Researcher: The target is aspartate 1-decarboxylase from Planctomycetota: MVSEDLPTLYPMLREVLHSKIHRATVTAALPEYVGSITIDEDWLRMVGMRVSDKVAVANCRNGARFETYVFRGEPGSKKIEVNGAAAHLVEPGDKVIIMHYALMSDDEYAGHEPKVLVMSEKGGVKETLSYKPGPAPMKTAAKKSGGKRAAATTPKKKAK

The starting minibinder is: QPSEEEQKKIDEKLKKEFRKVLAELEKNKDDPKKKKKLFDKINEIILKAMFHGNHDLGQEFQEEWKKVIR

A model of the two together, with the target as the first chain:
Amino acid sequence: MVSEDLPTLYPMLREVLHSKIHRATVTAALPEYVGSITIDEDWLRMVGMRVSDKVAVANCRNGARFETYVFRGEPGSKKIEVNGAAAHLVEPGDKVIIMHYALMSDDEYAGHEPKVLVMSEKGGVKETLSYKPGPAPMKTAAKKSGGKRAAATTPKKKAK
Amino acid sequence: QPSEEEQKKIDEKLKKEFRKVLAELEKNKDDPKKKKKLFDKINEIILKAMFHGNHDLGQEFQEEWKKVIR
């Protein structure tokens, strides 16, 4: 029996950071409303988040973590409103980390540059970070003389 | 998937329902029992808008509702 062709391989998908809003200030906690997080549309556009995207939220004050989905806030409003049952996990003034994950193949990951919006303590944008994840390309050993150059060119996160 | 014309009709029906319930809420916002019941109705209309694929409309209803209560 001649060997059969290998079956079609389906790529493994990994859940990876797509975008993040780092240390946003909660402007309202509203338990009576449809569960969601309302985010200033300007900030959504800056990081590529959309209405109905699922996000994970971490509260920097108390360590609470929850998941919800995005509603659009009026552009320029600076709104970060936690609506519904999760509103009990935050207070106005709290700093939160809002993380959007996506499922990606290795090929999609190679082309993906996560965007991070770093918020100021006063509630505006302090800076925007973007980086290409993954290690730097390796050169052949013949071209890499001086072996003390273990200077890994892995991109460093700057949003700390 | 509804056509553009069908989607427009769905949206207008939801807008009419929303306006009716919101007006009733303004009229009864000092009655805790009626207020709670009307909140539930508004949340249902918002979820219908999102279920029918018009997430923008559902979100607009929620922001309008916040203005009436706040």

Modeller: All structures and binding effects here are computed rather than measured, and may be mistaken.

Researcher: Binder Asn43 hydrogen-bonds to the target's Glu32 backbone and touches Val34, while binder Met50 lies against target Tyr69 and Phe71. Do Asn43→Met and Met50→Phe weaken or strengthen the predicted grip?

Modeller: Neither, so the starting design remains the parent sequence. Met43 keeps only target Val34, and Phe50 only Phe71. Added hydrophobic burial may offset the lost contacts.

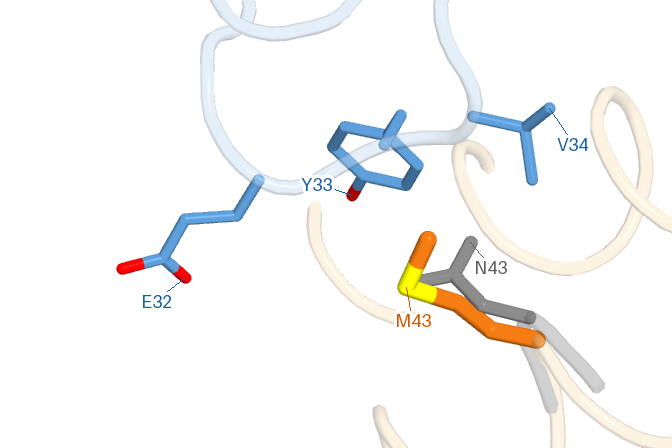
Asn43→Met, with the old side chain gray, the new one orange, and target Glu32, Tyr33 and Val34 blue. Dashes in these pictures mark polar contacts in a single prediction; some don't hold up in repeat predictions, and the text doesn't count them.

Researcher: Binder Phe39 touches target Glu32. Binder Gln59 meets target Phe71 and Arg72, hydrogen-bonding to the latter's backbone. Is Phe39→Asn with Gln59→Trp a predicted improvement?

Modeller: No, a step backward, with no reliable bound structure. Tryptophan may be too bulky here, but either substitution could be responsible.

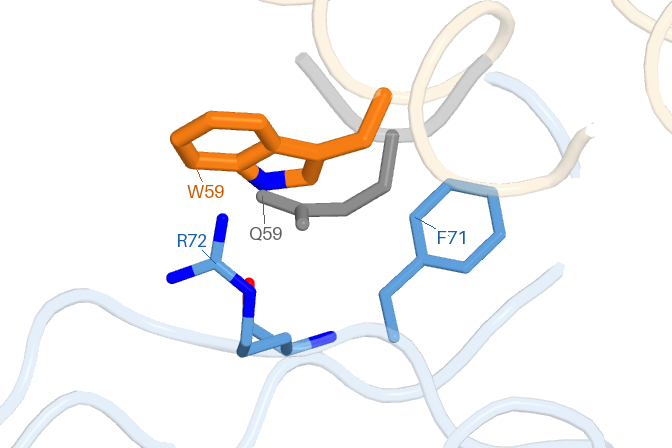
Gln59→Trp beside target Phe71 and Arg72.

Researcher: Next to Gln59, binder Glu60 has no stable target contact. Does Gln59→Ser with Glu60→Asp gain or lose affinity?

Modeller: It gains a great deal of predicted affinity and becomes the parent sequence. Ser59 keeps the backbone bond and nestles against target Val51 and Phe71, while Asp60 forms a salt bridge with target Arg72. Binder Leu47, Asp56 and Lys66 add contacts with target Val34, Arg72 and Thr38, respectively. The shorter pair probably lets the binder sit closer.

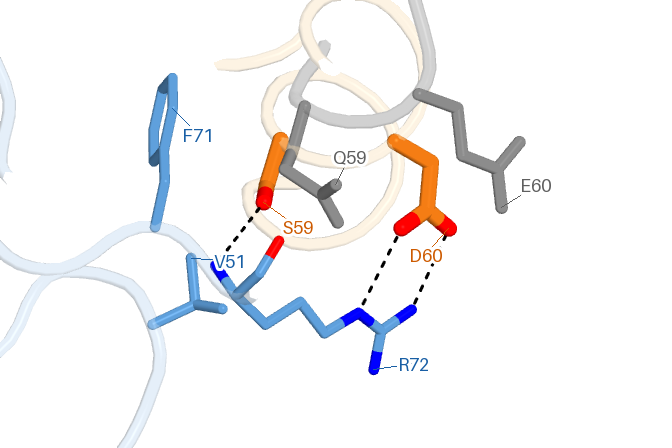
Gln59→Ser and Glu60→Asp with target Val51, Phe71 and Arg72.

Researcher: Binder Leu47 touches target Val34, and binder Arg70 only grazes the target. Binder Gln62 rests on target Tyr33, Val34 and Phe71, hydrogen-bonding to Ser36 and the Val34 backbone. Do Leu47→Ala, Gln62→Arg and Arg70→Lys gain or lose affinity?

Modeller: They lose heavily in predicted affinity, and the binder cannot be placed reliably. Arginine may not fit the glutamine's niche, though its effect is not isolated.

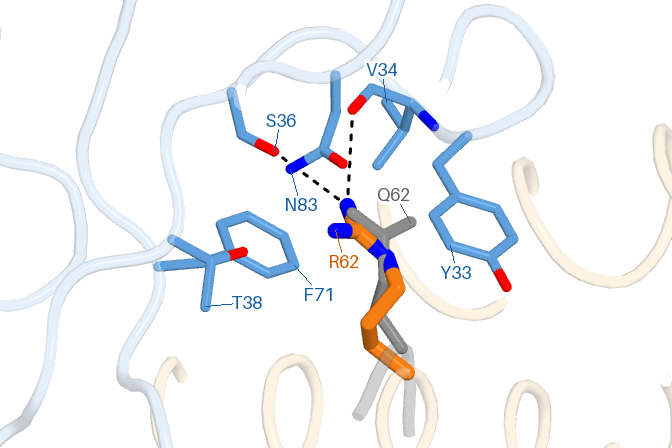
Gln62→Arg among target Tyr33, Val34, Ser36 and Phe71.

Researcher: In the binder, Gln7 has no lasting target contact, Gly58 brushes target Phe71, and Trp65 leans on target Tyr33. How do Gln7→Leu, Gly58→Ala and Trp65→Gln affect the grip?

Modeller: They strengthen the predicted grip, and all are carried forward. Gln65 still meets target Tyr33, now joined by binder Phe39, while binder Gln62 stops packing against target Val34. Alanine may steady the third helix, but the credit cannot be divided.

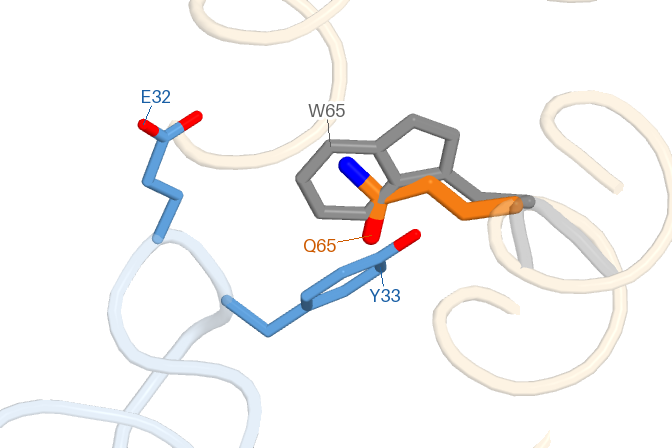
Trp65→Gln near target Glu32 and Tyr33.

Researcher: Binder Ile46 touches target Val34, and binder Ser59 bonds to target Arg72. Binder Glu63 pairs with target Lys79, close to the like-charged Glu81. Do Ile46→Val, Ser59→Thr and Glu63→Tyr improve on the parent sequence?

Modeller: No, a large predicted step backward. Val46 adds target Phe71, Thr59 shifts its packing from target Val51 to Arg72, and Tyr63 trades the salt bridge for a hydrogen bond to target Glu74. Losing the charge pair or crowding position 59 could explain it.

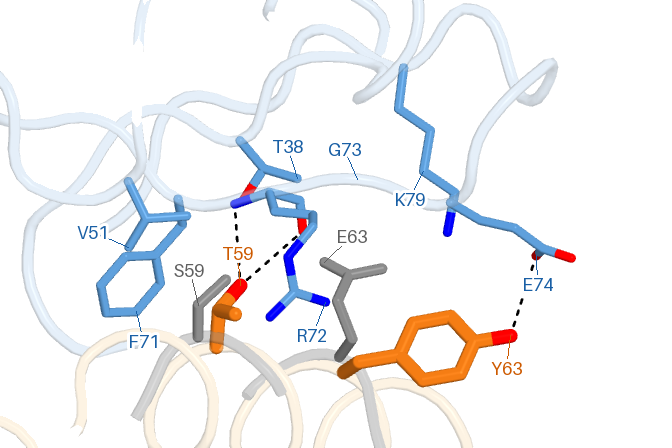
Ser59→Thr and Glu63→Tyr with target Val51, Arg72, Glu74 and Lys79.

Researcher: Binder Phe39 covers target Glu32 and Tyr33, binder Asp56 pairs with target Arg72, and binder Ile10 has no stable target contact. Do Ile10→Leu, Phe39→Val and Asp56→Glu gain or lose affinity against the parent sequence?

Modeller: They lose predicted affinity. Glu56 keeps the salt bridge and reaches target Val51, but Val39 hardly meets target Glu32. The missing aromatic ring is a plausible cause.

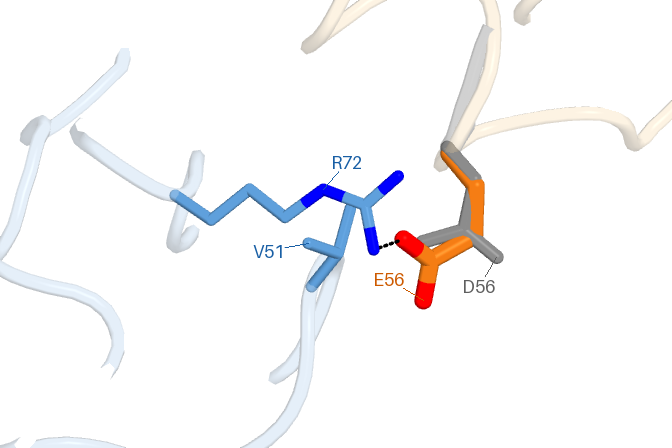
Asp56→Glu beside target Val51 and Arg72.

Researcher: Binder Asp30, in a loop, and Lys35, in the second helix, lack persistent target contacts. Does affinity rise or fall with Asp30→Lys and Lys35→Arg?

Modeller: Neither; predicted affinity is about the same, and the parent sequence stays. The new side chains do not engage the target either, which probably explains the tolerance.

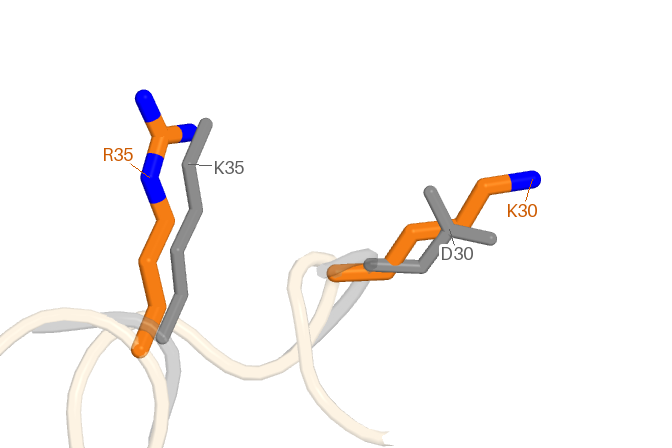
Asp30→Lys and Lys35→Arg on the binder.

Researcher: Binder Gln62 bonds to target Val34 and Ser36. Binder Lys66 lies across target Leu30 and Tyr33, hydrogen-bonds to Thr38 and Asn83, and pairs with Glu81. Do Gln62→Glu and Lys66→Arg tighten or loosen the grip?

Modeller: They greatly loosen the modelled grip. Glu62 keeps its contacts and adds target Asn83, while Arg66 retains the salt bridge but loses the bonds to target Thr38 and Asn83. Arginine's broad tip may fit poorly, and burying a charge at position 62 may be costly.

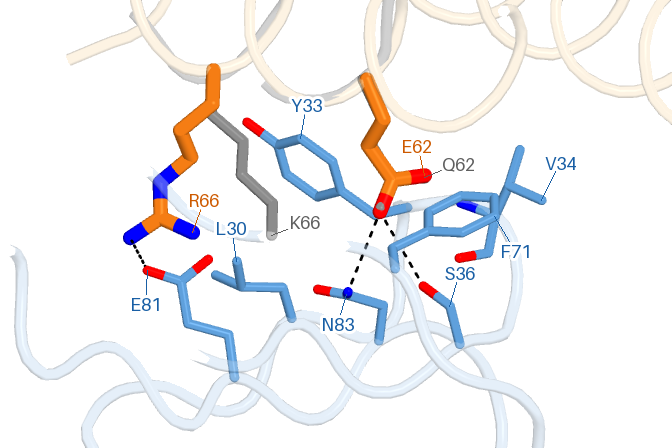
Gln62→Glu and Lys66→Arg with target Tyr33, Ser36, Glu81 and Asn83.

Researcher: Binder Phe39 and Gln65 both meet target Tyr33, and binder Ala58 skims target Phe71. Are Phe39→Leu, Ala58→Phe and Gln65→Leu an improvement?

Modeller: No, the variant is predicted to be far worse. Leu39 loses contact, though Leu65 keeps it. Phe58 reaches target Val51 and Phe71 while binder Met50 loses Phe71, suggesting that the new ring displaces its neighbour.

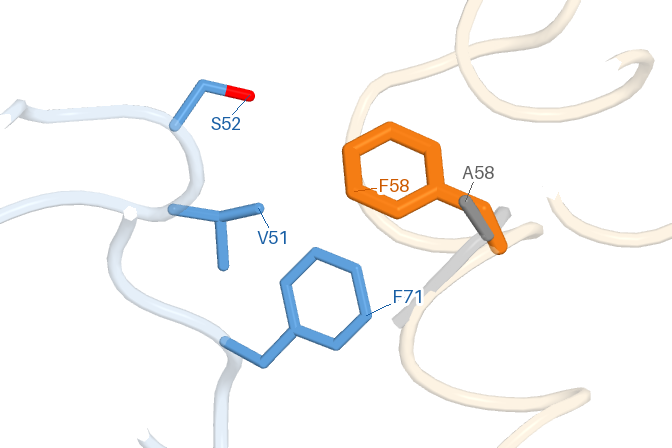
Ala58→Phe near target Val51, Ser52 and Phe71.

Researcher: Binder Asp56 and Glu63 pair with target Arg72 and Lys79, and binder Ala58 sits by target Phe71. Do Asp56→Gly, Ala58→Val and Glu63→Asp gain or lose affinity?

Modeller: They lose substantial predicted affinity. Asp63 keeps its salt bridge, but Gly56 offers target Arg72 only a backbone hydrogen bond. Val58 presses on target Phe71, which binder Met50 again loses. Crowding, lost charge pairing and a less stable helix could all contribute.

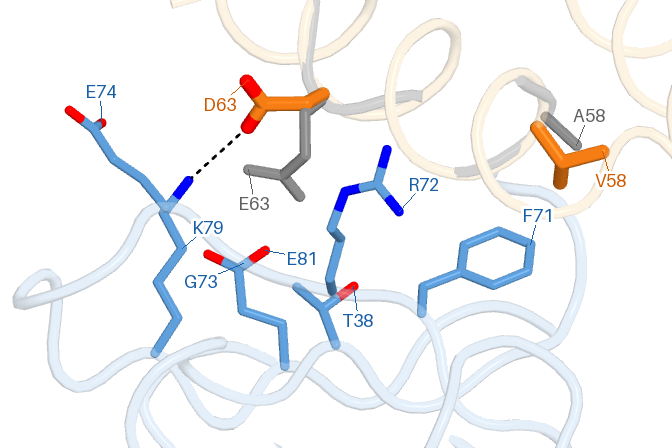
Glu63→Asp and Ala58→Val with target Phe71, Lys79 and Glu81.

Researcher: With binder Phe39 on target Glu32 and Tyr33, and binder Asp56 on target Arg72, what do Phe39→Pro and Asp56→Glu do to affinity?

Modeller: Predicted affinity falls sharply. Glu56 again keeps the salt bridge and adds target Val51, whereas Pro39 has no lasting contact. Proline probably also distorts the second helix.

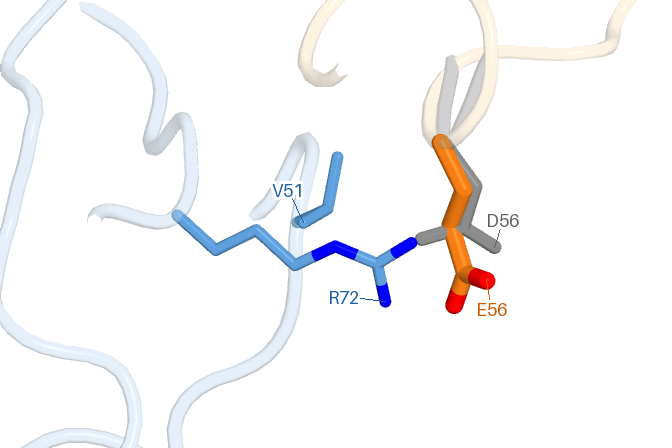
Asp56→Glu with target Val51 and Arg72.

Researcher: Binder His55 touches and hydrogen-bonds to target Ser52. Does His55→Leu, with Phe39→Leu beside target Glu32 and Tyr33, weaken or strengthen the grip?

Modeller: It weakens the predicted grip. Leu55 touches target Ser52 without the hydrogen bond, and Leu39 disengages. Either loss might matter.

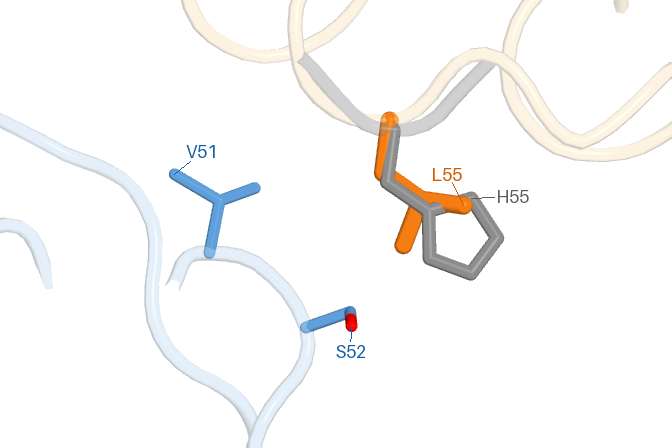
His55→Leu beside target Val51 and Ser52.

Researcher: Binder Lys67 only grazes target Glu74. Is Lys67→Arg with the same Phe39→Leu an improvement on the parent sequence?

Modeller: No, a predicted step backward. Arg67 stays peripheral, and Leu39 scarcely reaches target Glu32. Since position 67 changes so little, losing the phenylalanine is the likelier cause.

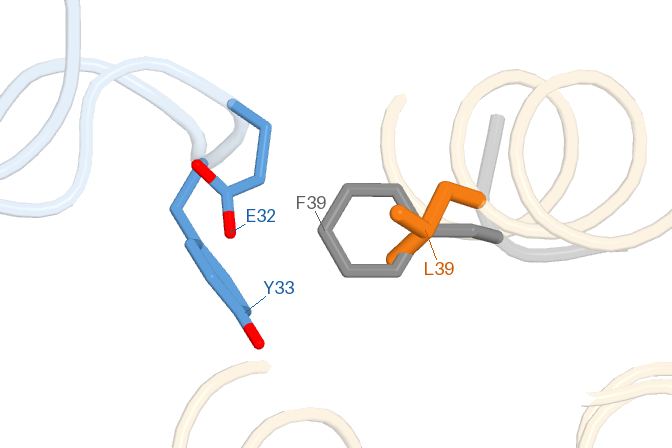
Phe39→Leu near target Glu32 and Tyr33.

Researcher: Binder Ser59 fits against target Val51 and Phe71, while binder Phe39 and Gln65 share target Tyr33. Do Phe39→Lys, Ser59→Glu and Gln65→Ile gain or lose affinity?

Modeller: They lose a great deal of predicted affinity. No dependable complex emerges, so contacts cannot explain it, though a long, charged side chain may not suit position 59.

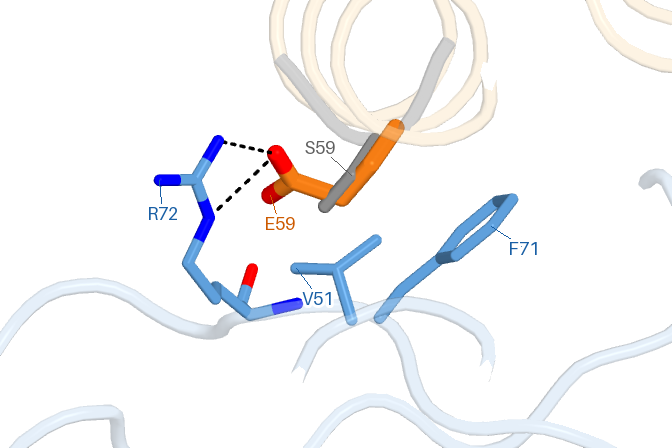
Ser59→Glu with target Val51, Phe71 and Arg72.

Researcher: Binder Ala58 brushes target Phe71, and binder Lys66 links target Thr38, Glu81 and Asn83. Does affinity rise or fall with Ala58→Gly and Lys66→Asn?

Modeller: It is predicted to fall. Asn66 keeps target Tyr33 and hydrogen-bonds to Glu81, but gives up the salt bridge along with target Leu30, Thr38 and Asn83. Asparagine seems too short, and glycine may loosen the helix.

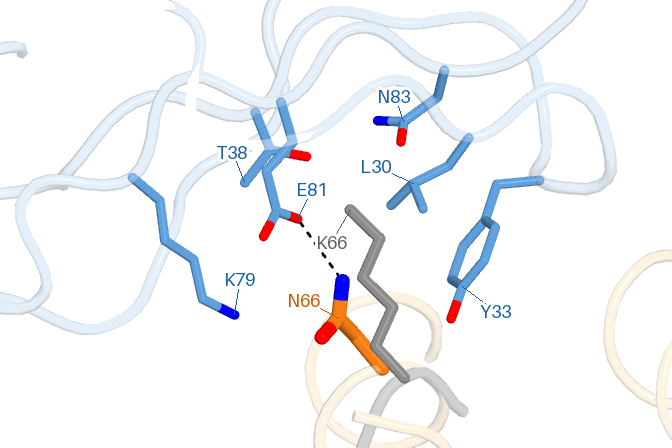
Lys66→Asn among target Leu30, Tyr33, Thr38, Glu81 and Asn83.

Researcher: Binder Asn43 and Leu47 touch target Val34, and binder Ser59 bonds to target Arg72. Do Asn43→His, Leu47→Pro and Ser59→Thr weaken or strengthen the grip?

Modeller: They greatly weaken the predicted grip. His43 and Thr59 add packing against target Tyr33 and Arg72, respectively, but Pro47 loses contact and may kink the second helix. Threonine at 59 appears in another poor variant, so it may share the blame.

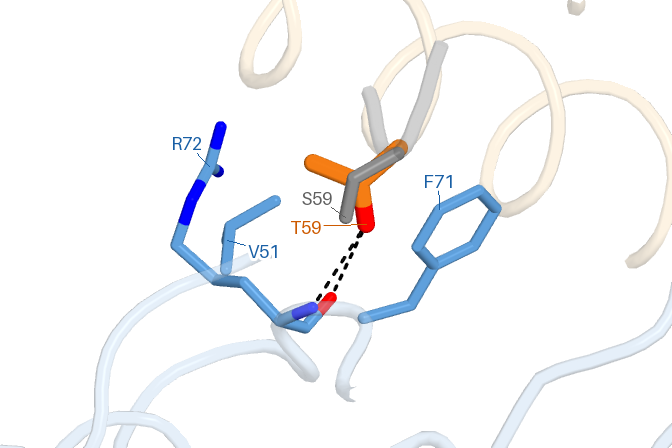
Ser59→Thr beside target Val51, Phe71 and Arg72.

Researcher: Binder His55 bonds to target Ser52, and binder Ile69 skims target Tyr33. Is His55→Pro with Ile69→Met an improvement?

Modeller: Yes, a predicted improvement, and it becomes the parent sequence. Pro55 gives up the hydrogen bond but rests against target Val51 and Ser52, while binder Ala58 settles onto target Phe71. Proline often suits the start of a helix, which may apply here, though Met69, still peripheral, could contribute.

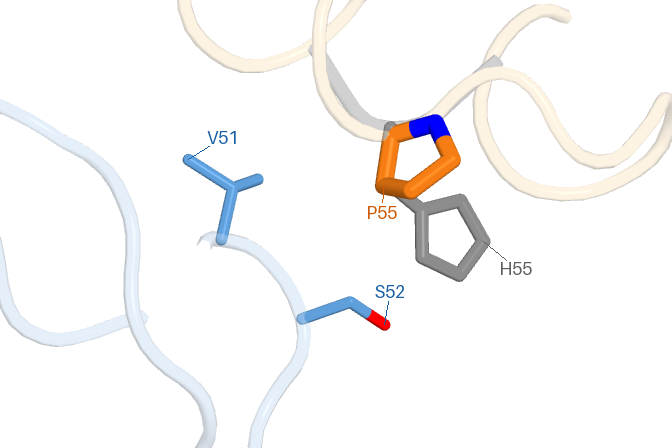
His55→Pro with target Val51 and Ser52.

Researcher: Which design is best overall?

Modeller: The one carrying Gln7→Leu, His55→Pro, Gly58→Ala, Gln59→Ser, Glu60→Asp, Trp65→Gln and Ile69→Met. Its interface is confidently modelled, and it is predicted to bind far better than the start: QPSEEELKKIDEKLKKEFRKVLAELEKNKDDPKKKKKLFDKINEIILKAMFHGNPDLASDFQEEQKKVMR

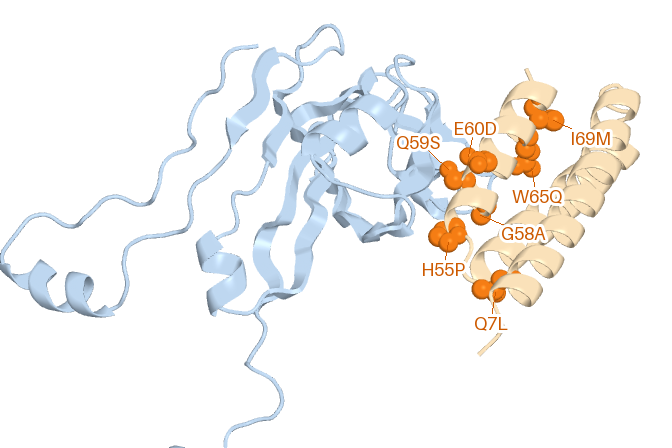
The final complex, with the target pale blue, the binder pale orange and the substituted side chains as orange spheres.

Researcher: What does this target want from a binder?

Modeller: The predictions favor a second helix offering mostly hydrophobic side chains: Phe39 against target Glu32 and Tyr33, Ile46 and Leu47 on target Val34, and Met50 on target Tyr69 and Phe71.

In the third helix, they favor compact Pro55, Ala58 and Ser59 around target Val51 and Phe71, with acidic Asp56 and Asp60 for target Arg72 and Glu63 for target Lys79. Neutral Gln62 bonds to target Val34 and Ser36, while Lys66 reaches target Thr38, Glu81 and Asn83.

They disfavor replacing binder Phe39, Gln62 or Lys66, enlarging positions 58 or 59, and putting proline within the second helix. Because every variant combines substitutions, each of these preferences is an inference.